The binder covers a surface of a bacterial DUF1499 domain-containing protein made largely of loops. These present aromatic and leucine side chains, with a strand and a positively charged stretch of helix alongside.

Target sequence: MRLLSAHAVSMNRLLALVSAMIITSAYGAELPPCPASPNCVCSQAKDSHRIAPFSIKGDPDQALRRLHALLLERSDTTVIAVDQDLIKVEFRTLLGFVDDGVFLLDRELAVIHLRSAARLGYWDLGKNRRRMEEIRRQFEQP

Starting binder, 65 residues: DEREELERGLRGYYERHGDTVTIDDRYMTVVSPEGEVEEGPRELFDDPEMRAMARELLAEDAAAQ

Folding the sequences together gives this model.
Amino acid sequence: MRLLSAHAVSMNRLLALVSAMIITSAYGAELPPCPASPNCVCSQAKDSHRIAPFSIKGDPDQALRRLHALLLERSDTTVIAVDQDLIKVEFRTLLGFVDDGVFLLDRELAVIHLRSAARLGYWDLGKNRRRMEEIRRQFEQP
Amino acid sequence: DEREELERGLRGYYERHGDTVTIDDRYMTVVSPEGEVEEGPRELFDDPEMRAMARELLAEDAAAQ
């Protein structure tokens, strides 16, 4: 057996560990900024990309679990990852356009920050903002 | 004219949601009630994918009414 075979097995294990750590670290504190194009909204933006974060009533962990359940009920939404304070989703239209959604719990401010962005195109015609407002209405209902 | 038809439909859509729409020679500009501005060149509606996105949006809006 050659040394390359043993090395290749070791590299596969290392790659898996690195991937897990990168995912966890990438979503710990801040949402990625929006690009310049008008196809992204983010609650941490200070320009025209800004959208209000979701307001939390009661326990933050229960609030995030309720948001997760609401997202699972949407026919256009696939939940990609769930972490302690983070939910990552893909929104898909009937024609196959994909928008990426990220929700980040902020316990100190009692809000859920959000980012929703189209993968392709220049202008989303306001779709990402409208979808976030639809989800807000369901989430913030008494 | 397909471009003009889509632009008329989008104007109606935005206005039903409270936005103000201006269409000039080069741009469609949408201003929300809060004063936020979005703008896109009208040439985008020459792109088949952009037209498909606009038609999908308008069809979803019509179904919701």
């Amino acid at each position: 057996m050659r040394l390359l075979s043993a090395h290749a097995v070791s590299m596969n294990r290392l790659l898996a560990l690195v991937s897990a750590m990168i995912i966890t670290s990438a979503y710990g504190a801040e949402l990625p900024p929006c690009p310049a194009s008008p196809n992204c909204v983010c609650s941490q933006a200070k320009d025209s990309h800004r959208i209000a974060p979701f307001s939390i009533k009661g326990d933050p962990d229960q609030a995030l679990r309720r948001l997760h359940a609401l997202l699972l009920e949407r026919s256009d939404t696939t939940v990609i990852a769930v972490d302690q304070d983070l939910i990552k989703v893909e929104f898909r239209t009937l024609l196959g356009f994909v928008d990426d959604g990220v929700f980040l719990l902020d316990r100190e401010l009692a809000v859920i920050h959000l980012r929703s962005a189209a993968r392709l195109g220049y202008w989303d015609l306001g779709k990402n903002r409208r979808r976030m407002e639809e989800i807000r209405r369901q989430f913030e209902q008494p | 004219d397909e471009r003009e038809e889509l632009e008329r439909g989008l104007r109606g859509y935005y206005e039903r949601h409270g936005d103000t729409v201006t269409i000039d020679d080069r741009y469609m500009t949408v201003v929300s009630p809060e004063g936020e501005v979005e703008e896109g060149p009208r040439e985008l509606f020459d792109d088949p994918e952009m037209r498909a996105m606009a038609r999908e949006l308008l069809a979803e809006d019509a179904a919701a009414q």

The starting binder gathers hydrophobic side chains around the target's Trp123 and Leu125, while polar ones reach the target's Thr93, Arg129 and Arg130. All structures and changes in binding described here are computed predictions, unconfirmed by measurement. Each design is built from and compared with the incumbent, the best design so far.

## Design 1

Q: What does Met53Leu do in the binder's third helix?

A: Predicted affinity holds about level, and the incumbent stays. Methionine rests against the target's Phe97. Leucine keeps that contact and also reaches Asp124 and Leu125, with no evident benefit.

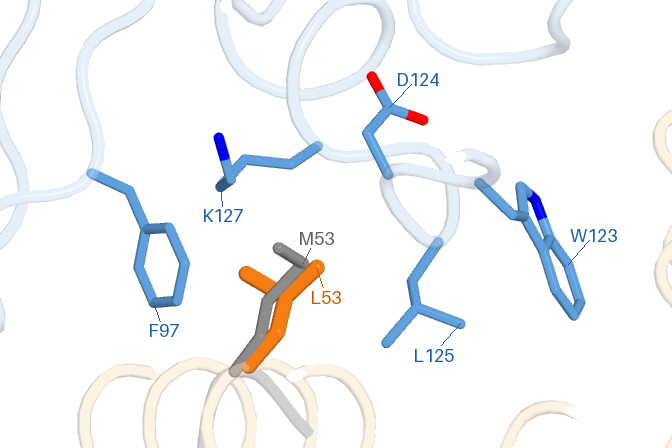
Met53Leu, with the old side chain gray, the new one orange, and target residues including Phe97, Asp124 and Leu125 blue. Here and below, any dashes link polar atoms that lie close in one sampled model; some don't hold up in repeat predictions, and the text doesn't count them.

## Design 2

Q: How does Tyr14Phe, in the first helix, fare?

A: It ranks higher and becomes the incumbent. Both rings lie against the target's Leu125, but phenylalanine gives up tyrosine's hydrogen bond to that residue's backbone. The bond may not repay the cost of stripping water from a hydroxyl in this greasy setting.

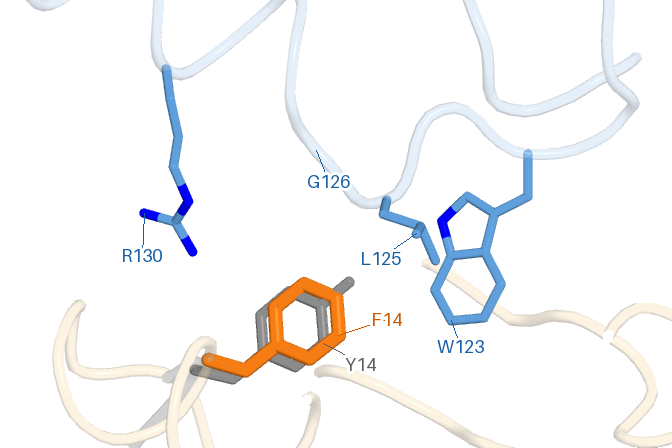
Tyr14Phe beside the target's Trp123, Leu125 and Arg130.

## Design 3

Q: What follows from Met50Gln in the third helix?

A: Predicted affinity rises, and Gln50 is carried forward. Methionine only grazes the target loop from Gly121 to Trp123, whereas glutamine hydrogen-bonds to the Trp123 backbone, plausibly anchoring the loop. The binder's Glu38 also gains a hydrogen bond to the target's Gly126 backbone and a salt bridge with Arg129.

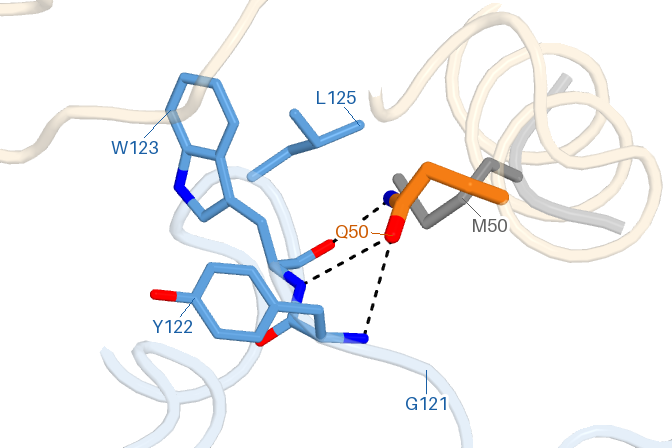
Met50Gln with the target's Gly121, Tyr122 and Trp123.

## Design 4

Q: What happens with Glu38Ala and Glu39Tyr in the third strand, plus Glu56Val in the third helix?

A: The design ranks far lower and is discarded. It has no reliably modelled placement, so only the old contacts offer clues. Glu38 hydrogen-bonds to the target's Trp123, Glu56 bonds to Thr93 and the backbone of Leu94 and Leu95, and Glu39 is peripheral. Alanine and valine side chains cannot make those bonds, a likely cost.

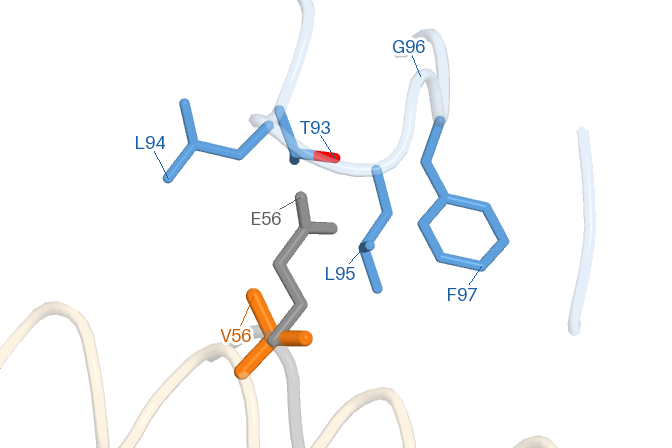
Glu56Val with the target's Thr93, Leu94 and Leu95.

## Design 5

Q: How do Tyr13Glu, Glu38Asp and Phe45Arg, in the first helix, third strand and second helix, fare together?

A: Predicted affinity falls steeply, and the incumbent stays. No dependable bound arrangement emerges. In the incumbent, Tyr13 hydrogen-bonds to the target's Arg130, and Phe45 presses on Trp123 and Leu125. A charge in that hydrophobic cluster may be costly, as may losing the tyrosine or shortening Glu38.

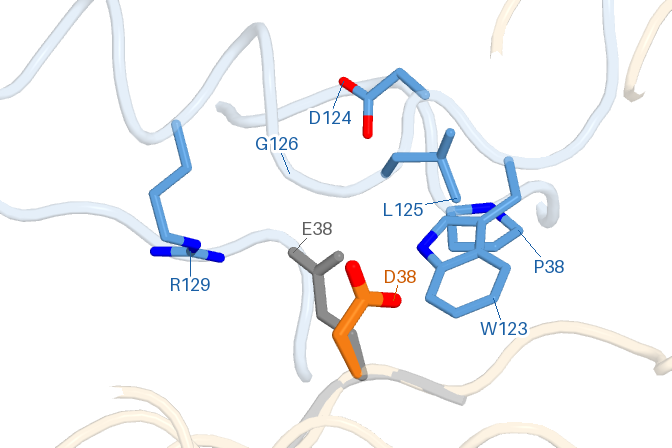
Glu38Asp, laid onto the earlier design's pose, near the target's Trp123, Asp124 and Arg129.

## Design 6

Q: What does the charge reversal Glu36Arg do in the third strand?

A: It is predicted to boost binding and is kept. Glutamate forms a salt bridge with the target's Arg129, while arginine lies against it with a like charge. The binder's Glu38 also loses its links to the target's Gly126 and Arg129. These contacts do not explain the gain.

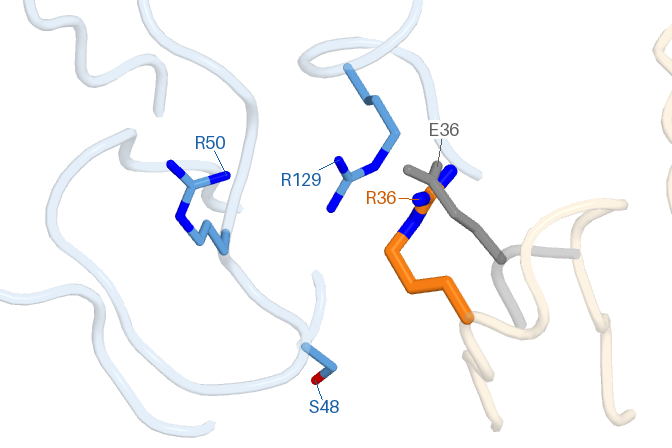
Glu36Arg near the target's Ser48, Arg50 and Arg129.

## Design 7

Q: What about Leu10Arg in the first helix, with Val37Leu and Glu38Ser in the third strand?

A: The combination is expected to hurt binding badly and is dropped. Its placement on the target is uncertain. In the incumbent, Leu10 meets the target's Leu125, Glu38 bonds to Trp123, and Val37 merely brushes Ser48. A charge beside Leu125 and serine's short reach are both plausible causes.

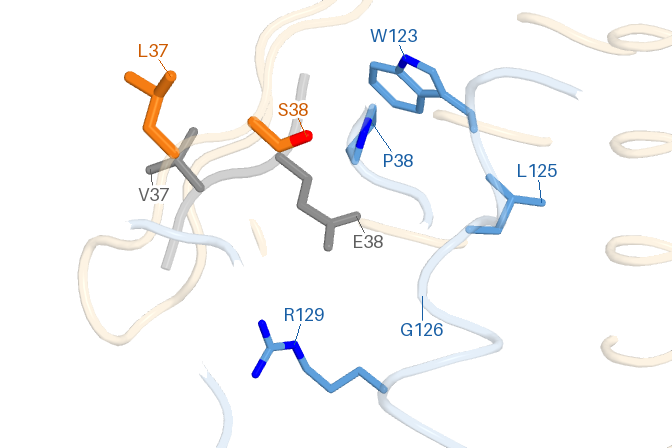
Glu38Ser and Val37Leu with the target's Pro38, Trp123 and Arg129.

## Design 8

Q: How do Leu44Ile in the second helix and Glu49Ile in the third compare with the incumbent?

A: Together they rank higher, and both are adopted. Ile44 keeps leucine's contacts with the target's Tyr122 and Trp123, while Ile49 touches Phe97 and Leu120 more lightly than glutamate does. The binder's Pro41 and Gln50 gain contacts with Tyr122, though its Phe45 leaves Trp123. Better seating of the loop or removal of a charge near hydrophobic residues could be responsible.

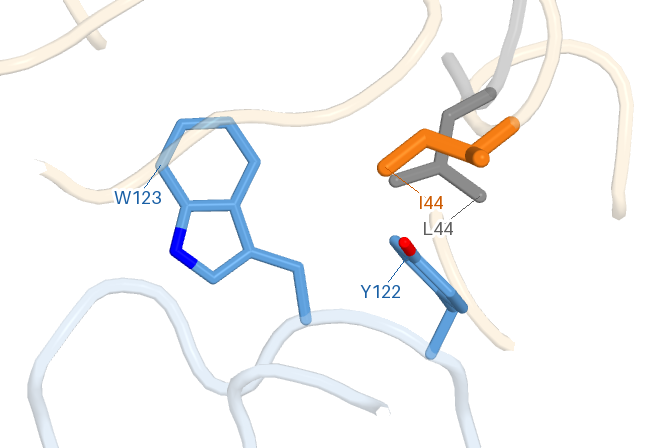
Leu44Ile beside the target's Tyr122 and Trp123.

## Design 9

Q: What comes of Arg36Asp and Glu39Leu in the third strand, with Glu56Met in the third helix?

A: Predicted affinity falls sharply, so none is kept. Asp36 forms a salt bridge with the target's Arg129, and Leu39 makes no lasting contact. Met56 still lies against the target's Thr93 and Leu95 but loses glutamate's hydrogen bonds, which may account for part of the drop.

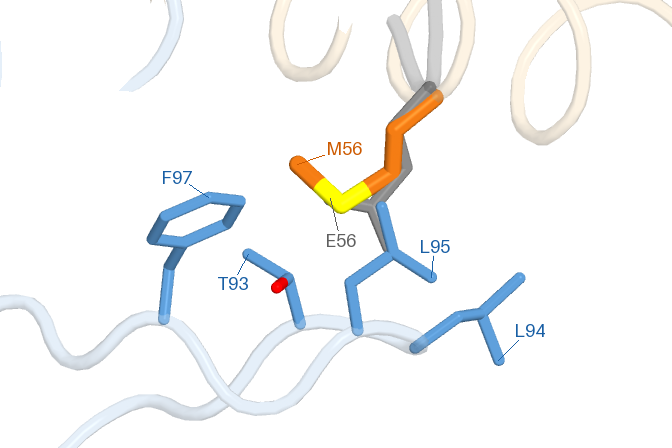
Glu56Met with the target's Thr93, Leu94 and Leu95.

## Design 10

Q: What happens when Arg36Glu restores the starting residue?

A: The design ranks lower, and Arg36 stays. The salt bridge with the target's Arg129 returns, but the packing against it is lost, as is the binder's Pro41 contact with Tyr122. Charge pairing again appears to be a poor guide here.

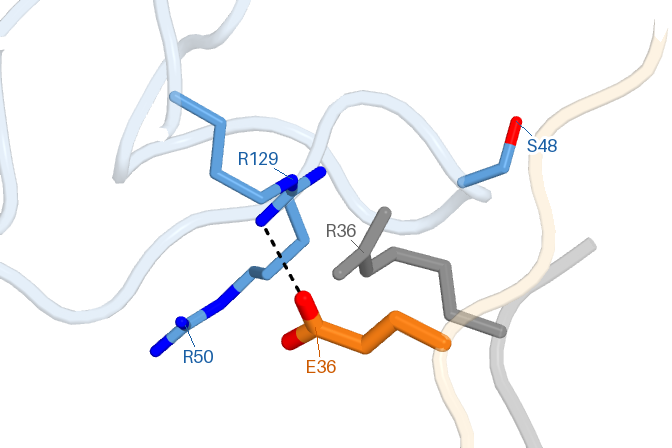
Arg36Glu near the target's Ser48, Arg50 and Arg129.

## Design 11

Q: How do Val30Ile in the second strand and Arg36Asn in the third fare?

A: The pair is predicted to diminish binding and is set aside. Both positions keep their target partners, Trp123 and Arg129 respectively. Elsewhere, the binder's His17, Pro41 and Ile44 lose contact with Arg130, Tyr122 and Trp123, suggesting a looser fit that either substitution could cause.

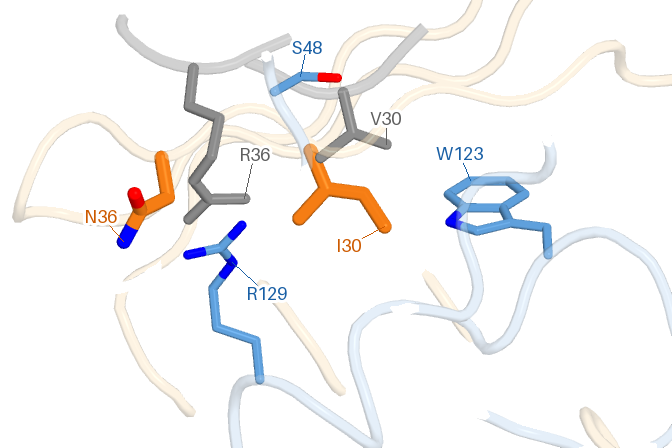
Arg36Asn and Val30Ile with the target's Ser48, Trp123 and Arg129.

## Design 12

Q: What do Glu7Ile in the first helix, Gly40Val in the third strand and Met53Leu in the third helix do?

A: They are expected to help binding, and all three join the incumbent. Val40 settles against the target's Tyr122 and Trp123, which glycine hardly reaches. The binder's Phe45 regains Trp123 as its Glu38 lets go. Position 7 has no steady target contact either way, and Leu53, neutral earlier, stays on Phe97. Valine is thus the likeliest contributor, though it is not tested alone.

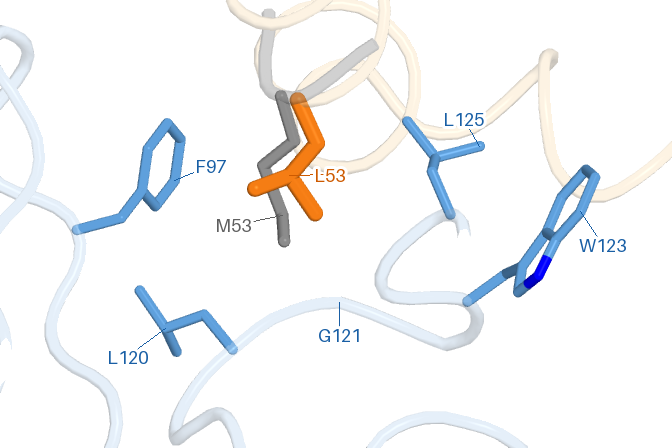
Met53Leu with the target's Phe97, Leu120 and Leu125.

## Design 13

Q: What does removing a charge with Glu56Gln do in the third helix?

A: Predicted affinity is essentially unchanged, and Glu56 stays. Glutamine keeps the hydrogen bond to the target's Thr93 and the packing against Thr93 and Leu95, but loses the Leu95 backbone bond. That bond and the charge both seem dispensable.

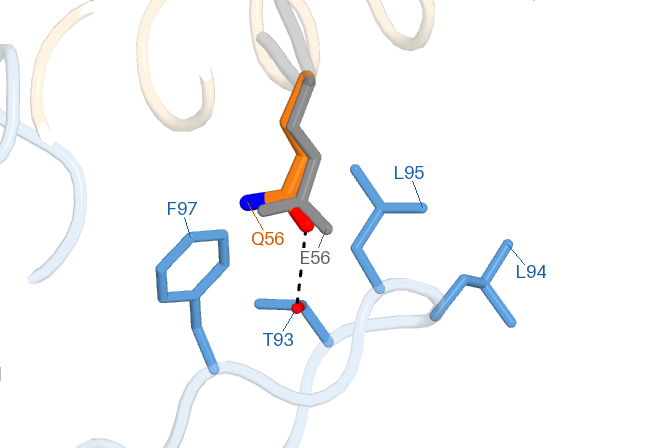
Glu56Gln beside the target's Thr93, Leu94 and Leu95.

## Design 14

Q: Where does Arg36Gln, in the third strand, rank?

A: It ranks about the same, leaving the incumbent in place. Like arginine, glutamine lies against the target's Arg129, and it adds a hydrogen bond to the Ser48 backbone. A positive charge thus seems unnecessary, and a long, nonacidic side chain may be enough.

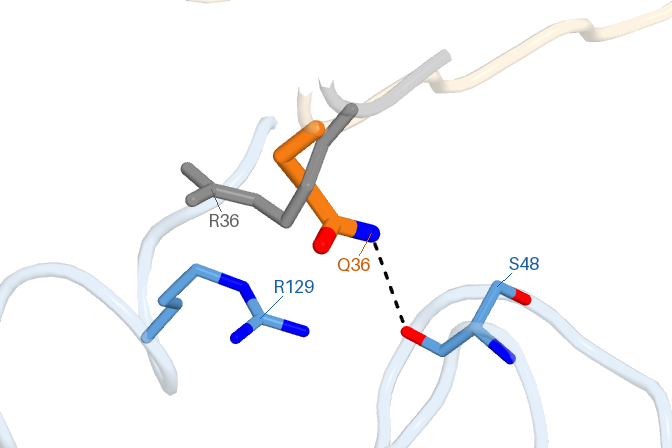
Arg36Gln with the target's Ser48 and Arg129.

## Design 15

Q: What follows from Leu10Met in the first helix and Leu53Arg in the third?

A: The design ranks far lower and is not kept. The binder is modelled in a different orientation. Met10 loses leucine's contact with the target's Leu125 and only skims Leu95, while Arg53 keeps Phe97 and bonds to the Leu95 backbone. Disturbing these hydrophobic positions may unsettle the original fit.

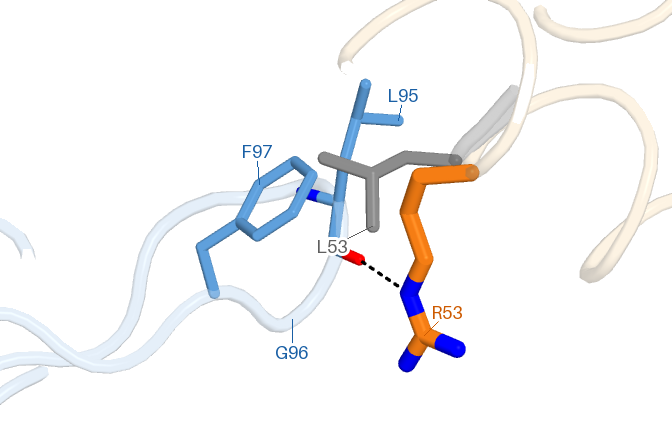
Leu53Arg, with the old binder laid onto the new pose, near the target's Leu95, Gly96 and Phe97.

## Design 16

Q: How do Arg36Gly and Val40Phe in the third strand fare with Gln50Tyr in the third helix?

A: They are predicted to diminish binding greatly, and the incumbent stays. Gly36 scarcely reaches the target's Arg129, Phe40 trades Tyr122 for Leu125, and Tyr50 keeps glutamine's backbone bonds. The binder shifts, pulling its Leu10 off Leu125 and its Phe14 and Met28 off Trp123. The larger rings may crowd the loop.

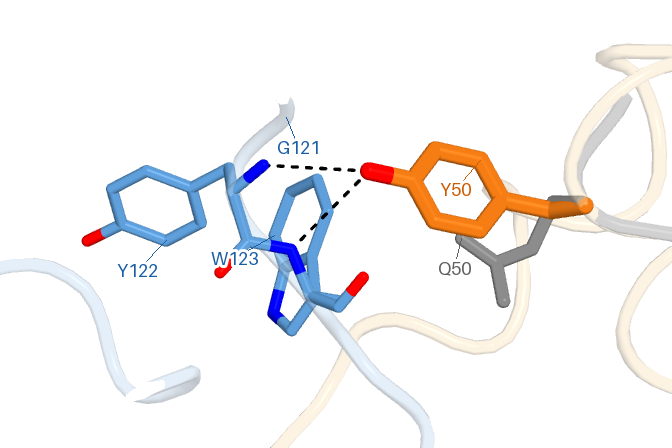
Gln50Tyr, with the old binder laid onto the new pose, beside the target's Gly121, Tyr122 and Trp123.

## Design 17

Q: What about Phe14Tyr in the first helix, with Gln50Phe and Glu56Met in the third?

A: Predicted affinity falls a long way, and the design is dropped. Its contacts cannot be modelled with confidence. It restores the hydroxyl disfavored earlier beside the target's Leu125 and removes side chains that hydrogen-bond to Tyr122, Trp123, Thr93 and Leu95. Any of these changes could contribute.

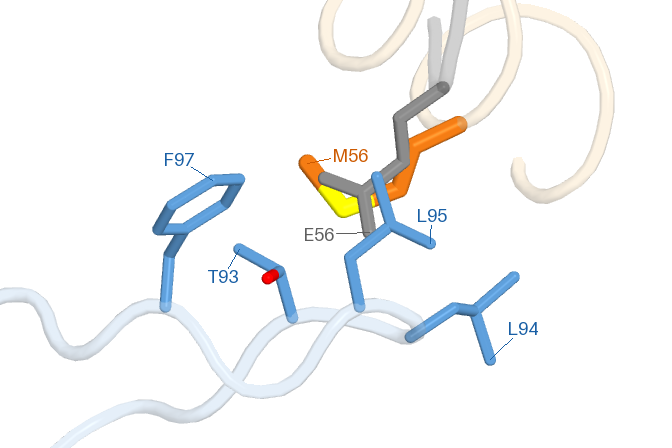
Glu56Met near the target's Thr93, Leu95 and Phe97.

## What the target wants

Design 12 is the best overall and ranks far higher than the start, with a confidently predicted interface. It carries Glu7Ile, Tyr14Phe, Glu36Arg, Gly40Val, Leu44Ile, Glu49Ile, Met50Gln and Met53Leu.

Final sequence: DEREELIRGLRGYFERHGDTVTIDDRYMTVVSPEGRVEEVPREIFDDPIQRALARELLAEDAAAQ

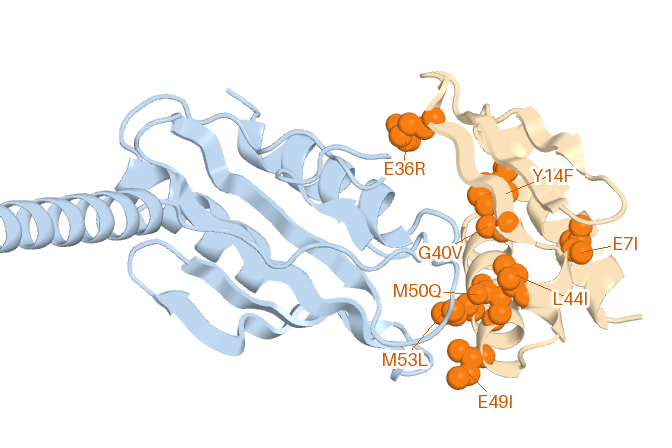
The final complex, with the target pale blue, the binder pale orange, and side chains that differ from the start as orange spheres.

The predictions favor a hydrophobic cradle for the target's Tyr122, Trp123 and Leu125, built from the binder's Leu10, Phe14, Met28, Val30, Val40, Ile44, Phe45 and Leu57. Beside it, the binder's Ile49 covers Leu120, and its Ala52 and Leu53 cover Phe97.

They also favor well-placed polar groups on the binder: glutamine at 50 for the loop backbone, glutamate or glutamine at 56 for the target's Thr93, and arginine or glutamine at 36 alongside Arg129. The binder's Tyr13 and Glu60 meet the target's Arg130 and Lys127, though neither is tested alone.

The predictions disfavor tyrosine at 14 and glutamate at 36, despite the hydrogen bond and salt bridge these offer. Less certainly, since the evidence comes from combined substitutions, they argue against charges at 10, 45 and 53, bulky rings at 40 and 50, and nonpolar side chains at 56.